# Designing a minibinder for a YugN-like protein

The target is a YugN-like family protein from Cohnella.

Target sequence: MLIENTGLNGTQVDLATLDESAEKVGFIRWQWEYTRATYDLKLTDAGTNSDYFLRFSTRAVEGRLENPDAILAIEAVYIGRATFPHGMEYESPVPQPILNTATLRLNELRQLLA

Starting binder sequence: SGEFERYDRELYEILEEMKAKFDSYKAKGDVIGLIILLNAVRDEMRVIEGTGHYRVYDEFNALSKEILAVRDELQQ

Backbone model:
Amino acid sequence: MLIENTGLNGTQVDLATLDESAEKVGFIRWQWEYTRATYDLKLTDAGTNSDYFLRFSTRAVEGRLENPDAILAIEAVYIGRATFPHGMEYESPVPQPILNTATLRLNELRQLLA
Amino acid sequence: SGEFERYDRELYEILEEMKAKFDSYKAKGDVIGLIILLNAVRDEMRVIEGTGHYRVYDEFNALSKEILAVRDELQQ
Repeated sequence: MLIENTGLNGTQVDLATLDESAEKVGFIRWQWEYTRATYDLKLTDAGTNSDYFLRFSTRAVEGRLENPDAILAIEAVYIGRATFPHGMEYESPVPQPILNTATLRLNELRQLLA
Repeated sequence: SGEFERYDRELYEILEEMKAKFDSYKAKGDVIGLIILLNAVRDEMRVIEGTGHYRVYDEFNALSKEILAVRDELQQ
């Protein structure tokens, strides 16, 4: 599920600040490439007994991610459902408790990055 | 076992769905769709890595490289 109007898309910030702020909110950074990072926050819903991941994806607009001064832009914010024993899917409705928690965490991140 | 082969079949079904999404996003020039799909392919690879599903893993990896190339081409 793509989350729009978060106030985060297009935000540019150095890697060191983004990592620190994201970690305070509870995100973990994943990196498969030298110029992109994805940040994950696991949310578990007792009602559906399912794990959801609040994600935001970034791209380096200056430098590379081995440099803490690299400038990252947030490109997308979205929620996926873990489909054990499979990976992630984005088509299922997201439970309202998960949406509420995701909104609070995204607002917290936005305030830290402001 | 039967579970292994059933899971293998399910992985190929997921792979075909992801290929169809790739074709759609590529045709539209939908960069955001490609970013999300690439992460979903990588998530699947992480889950099945080391589980013995080597052939389908290689197929997911090949798809990931195709998506990456198109994403980069569109963002240049």

All structures and binding effects here are computed rather than measured, and they may be mistaken.

## The helices facing the target's strands

Round 1 combines E10H in binder helix 1 with A40W and D43Y in helix 2. Versus the starting design, this variant is predicted to bind far worse. Originally, E10 hydrogen-bonds to target H86, A40 rests against target Y90, and D43 forms a salt bridge with target R55. The variant cannot be placed reliably, perhaps because of crowding or the missing charge pair.

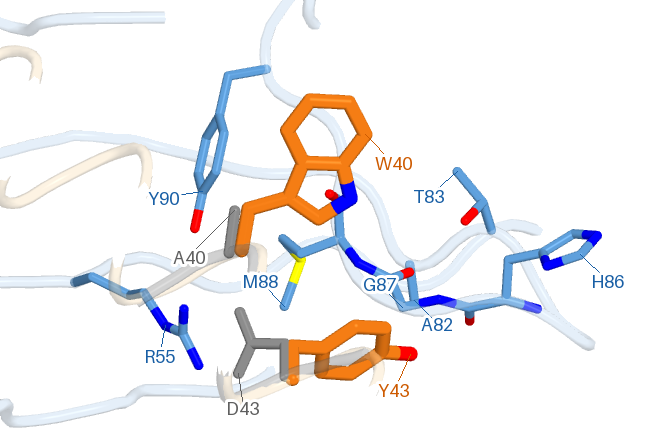
D43Y and A40W overlaid on the earlier pose near target R55, M88 and Y90, with old side chains gray, new ones orange and target residues blue. The close-ups each come from a single predicted structure, whose polar contacts are dashed; the text counts only contacts that most of the models share.

In round 2, following E10A, R42L and R46V, the binder is expected to bind much more weakly. On helix 2, R42 pairs with target E33 and leans on target W32, while R46 lies against target W30. No dependable complex emerges, but shorter, uncharged side chains may lack the reach and polarity for these contacts.

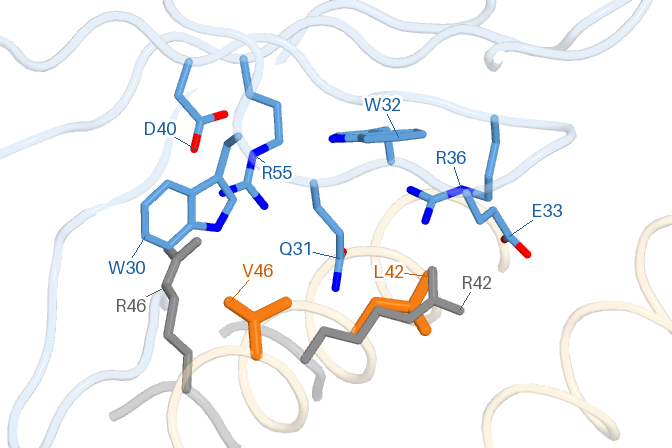
R42L and R46V with target W30, W32 and E33.

After round 3's E10P, N39R and R71S, the modelled binder holds on far more loosely. N39, on helix 2, normally hydrogen-bonds to target T38, S57 and Y78, and R71, on helix 3, pairs with target E33. The new arrangement is uncertain. Proline could distort helix 1, and arginine may be too long for position 39.

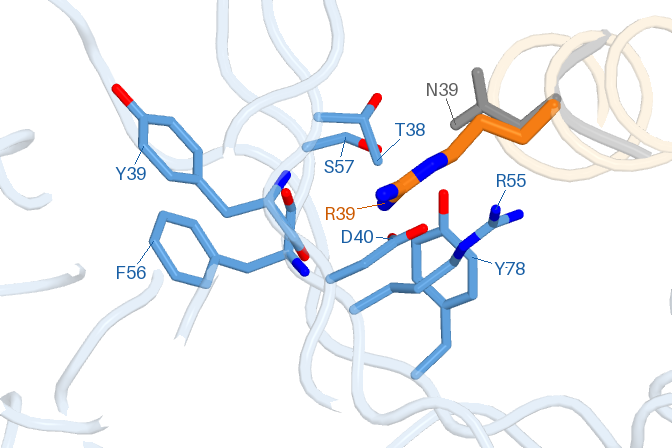
N39R overlaid on the earlier pose among target T38, R55, S57 and Y78.

## Helix 1 and the target's loops

Round 4 tests Y7E alone, and predicted affinity turns out lower. The binder's tyrosine sits against target P85 and H86 and hydrogen-bonds to the P85 backbone. Glutamate makes no lasting contact, suggesting that this patch prefers a broad ring tipped with a hydrogen-bond donor.

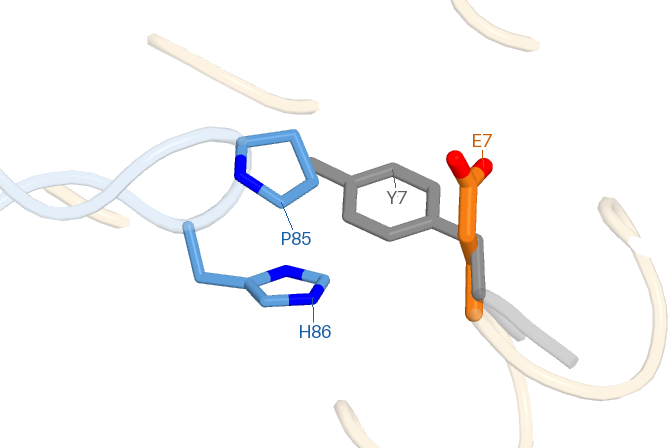
Y7E beside target P85 and H86.

Applied in round 5, K21M strongly disfavors binding in the prediction. K21 forms a salt bridge with target E91, which neutral methionine cannot replace. The variant has no clear binding mode, but the result suggests that this charge pair matters.

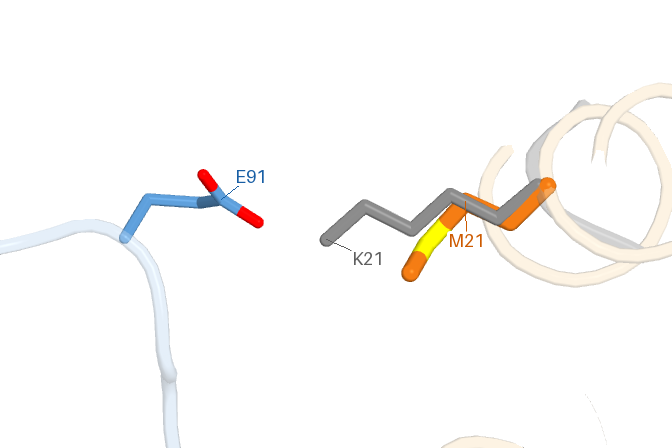
K21M beside target E91.

## Helix 2 near target E75, Y78 and Y90

Round 6 introduces I35S, and the computed complex is likely much looser. I35 lies against target E75, and a small polar serine would offer less surface to bury there. With no trustworthy placement for the variant, that explanation is tentative.

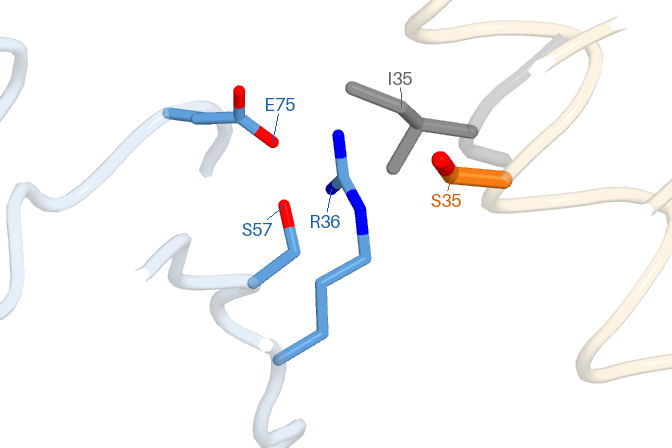
I35S with target R36, S57 and E75.

Round 7 combines I14L, I35V and A40I, which are predicted to bind far worse than the working design, still the starting sequence. The original residues touch target H86, E75 and Y90, respectively. All stay hydrophobic, yet no convincing fit appears, so shape probably matters at one or more of these sites.

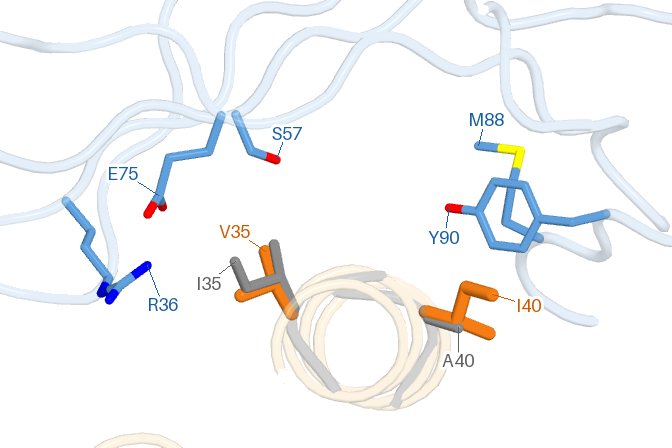
I35V and A40I overlaid on the earlier pose near target E75, M88 and Y90.

Following N39S in round 8, the binder is expected to bind much more strongly. Serine gives up asparagine's hydrogen bonds to target T38 and S57, keeps the one to Y78, and nestles against target Y78 and Y90. Binder I35 gains contact with target A76 and Y78, and I32 shifts from target A76 to L2, although R71 loses its salt bridge to target E33. A smaller side chain may let helix 2 settle more snugly. This variant becomes the working design.

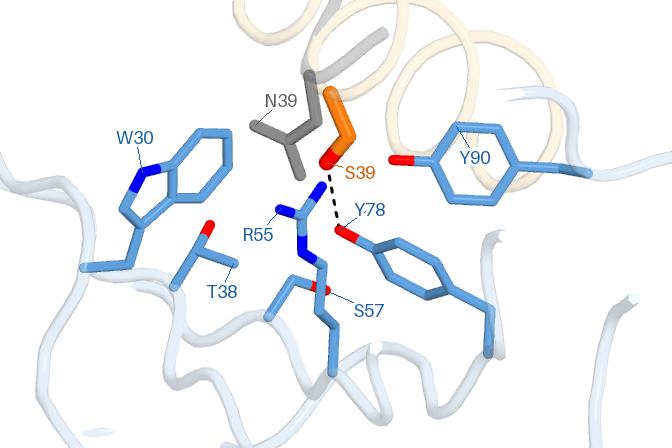
N39S among target T38, S57, Y78 and Y90.

## The patches around target H86 and R36

After round 9's Y7Q, E10T and D72Q, the predicted grip is far looser than the working design's. Y7 and E10 engage the target's P85 and H86 patch, while D72, on helix 3, pairs with target R36. The variant finds no reliable position, possibly because both patches are disturbed at once.

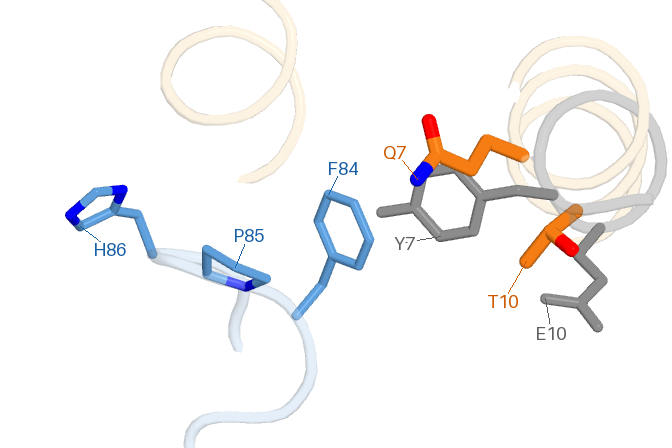
Y7Q and E10T with target F84, P85 and H86.

Round 10 brings D43A, R46W and D72F, and computed affinity comes out far lower. In the working design, D43 pairs with target R55 and hydrogen-bonds to target Y90, R46 touches target W30, and D72 pairs with target R36. Removing acids that face arginines is a plausible cost, though the variant's contacts are unresolved.

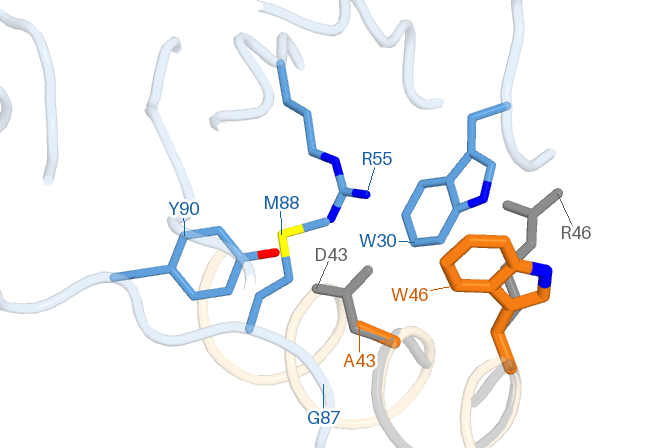
R46W and D43A overlaid on the earlier pose near target W30, R55 and Y90.

Applied together in round 11, R42F, L68I and D72N are predicted to be roughly neutral for binding. Position 42 trades its contacts with target W30, Q31 and E33 for contact with target R36, which helix 3 positions 68 and 72 both release. Binder L38 also reaches that arginine, and the S39 backbone hydrogen-bonds to target Q31. Gains may offset losses, and the mutations are not kept.

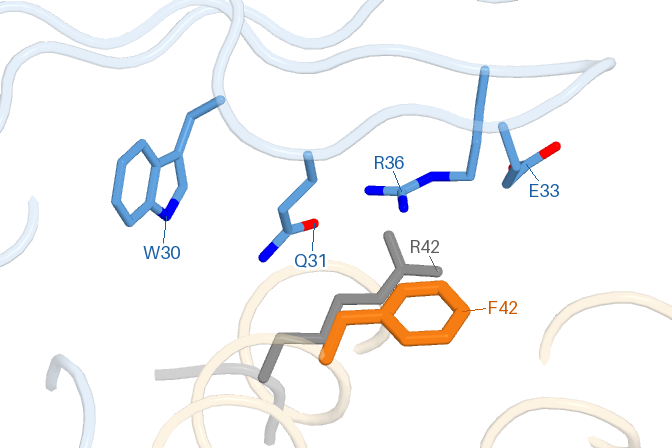
R42F with target W30, Q31, E33 and R36.

Round 12 combines L11S, E49H and R71M, giving a modelled complex that is likely tighter. On helix 1, S11 only grazes target H86, where leucine made fuller contact. Loop position 49 has no stable target contact before or after. M71 gives up a salt bridge to target E75 but stays against target R36, without placing a positive charge beside it.

Relieved repulsion could explain the gain, as could new contacts from binder M45 to target W32 and from V47 to target G87. No mutation is tested alone, and all three join the working design.

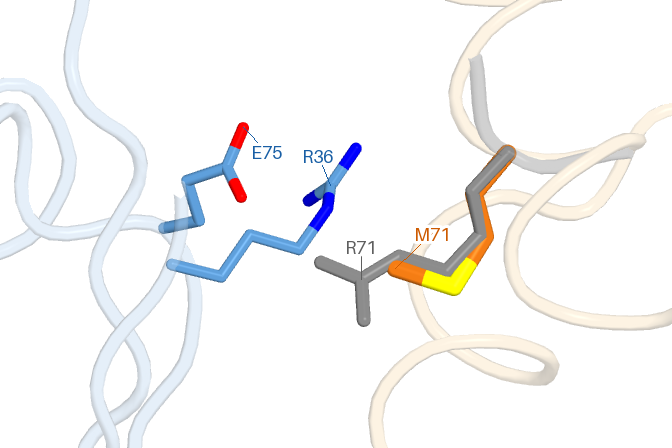
R71M beside target R36 and E75.

## The surfaces around target L2, W32 and R59

After I36W, V47H and Q75Y in round 13, the binder is predicted to hold on much more loosely. On helix 2, I36 fits against target L2, Y78 and Y90, and V47 meets target H86 and G87. On helix 3, Q75 hydrogen-bonds to target R36 and E75. The variant yields no credible complex, perhaps because the larger rings do not fit.

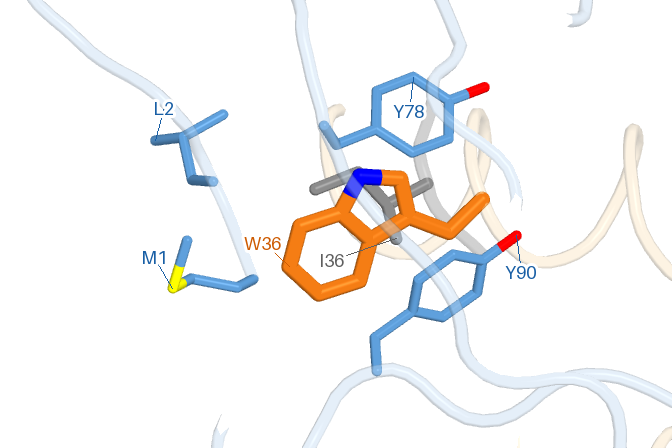
I36W among target L2, Y78 and Y90.

Round 14 tries S11Y, R42L and Q75Y, and expected affinity turns out far lower. L42 still touches target W32 but loses the salt bridge to E33. Y75 keeps a hydrogen bond to target E75 but not to R36. Y11 reaches target H86 while binder Y7 loses both that contact and its hydrogen bond to target P85, so the tyrosines may compete for space.

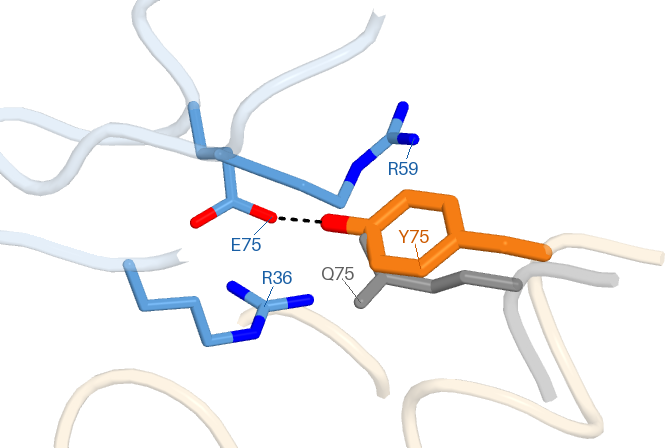
Q75Y with target R36, R59 and E75.

Applied alone in round 15, I36F sharply disfavors predicted binding. Phenylalanine keeps isoleucine's contacts with target L2 and Y78 but loses Y90, and binder D43 and V47 both come away from target G87. Together with the tryptophan variant, this suggests that a bulky ring here unseats helix 2.

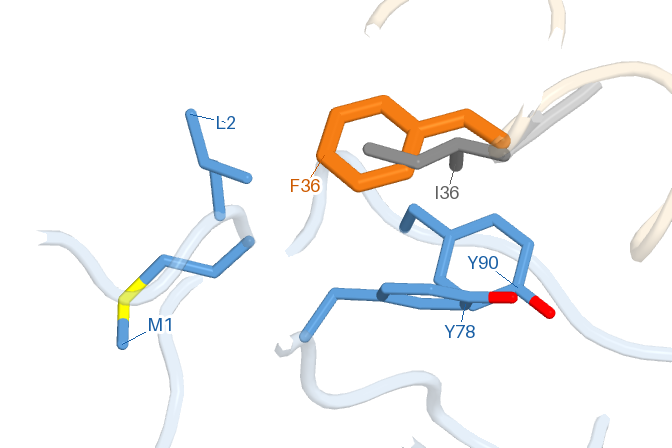
I36F among target L2, Y78 and Y90.

Round 16 makes S11Y, R42D and M71L, and the computed complex is likely far looser. D42 loses arginine's contacts with target W32 and E33, only brushes target Q31, and may be repelled by the acidic E33. L71 scarcely reaches target R36. Again, Y11 meets target H86 as binder Y7 loses its hold there.

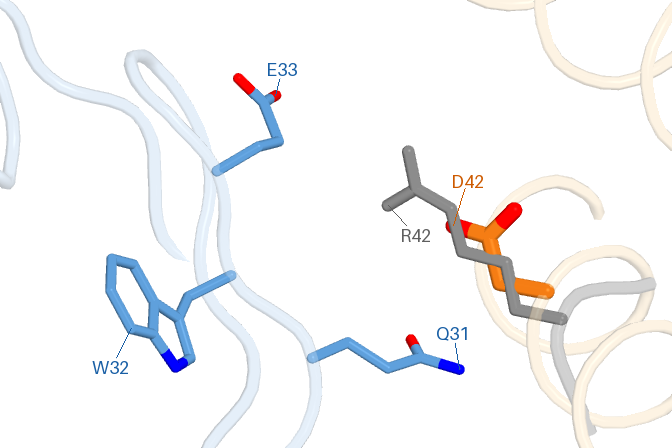
R42D with target Q31, W32 and E33.

## What this target wants

The best design comes from round 12. It carries L11S, N39S, E49H and R71M, and is predicted to bind far better than the start, with a confidently modelled interface.

Final sequence: SGEFERYDRESYEILEEMKAKFDSYKAKGDVIGLIILLSAVRDEMRVIHGTGHYRVYDEFNALSKEILAVMDELQQ

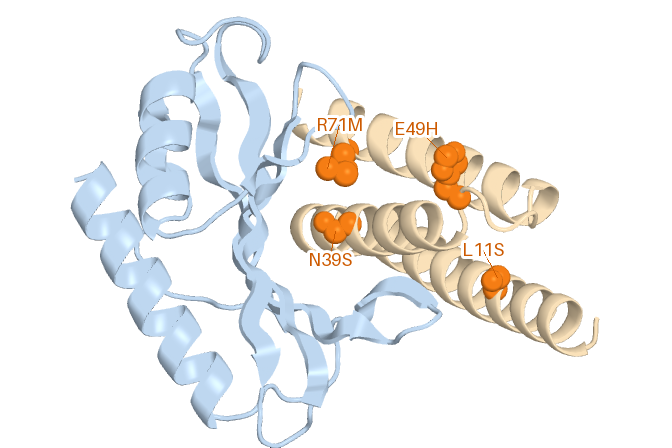
The whole final complex, with the target pale blue, the binder pale orange and side chains that differ from the start as orange spheres.

The predictions favor a closely fitted helix 2. The clearest gain is a small serine at binder position 39, hydrogen-bonded to target Y78. Isoleucines suit positions 35 and 36, whereas serine at 35 and aromatic rings at 36 are disfavored. A small A40 and an acidic D43 also look worth keeping, though both were changed only alongside other residues.

On helix 1, the predictions favor tyrosine at 7 against target P85 and H86, and lysine at 21 opposite target E91. A second tyrosine at 11 appears to interfere with Y7.

Evidence around target E33 and R36 comes from combined mutations and is less certain. It favors neutral methionine at binder position 71 and hydrogen-bonding glutamine at 75. Arginine suits position 42, though phenylalanine is tolerated in one combination, while variants with leucine or aspartate there fare poorly. Overall, the predictions favor preserving shape and avoiding extra bulk where the binder already lies close to the target.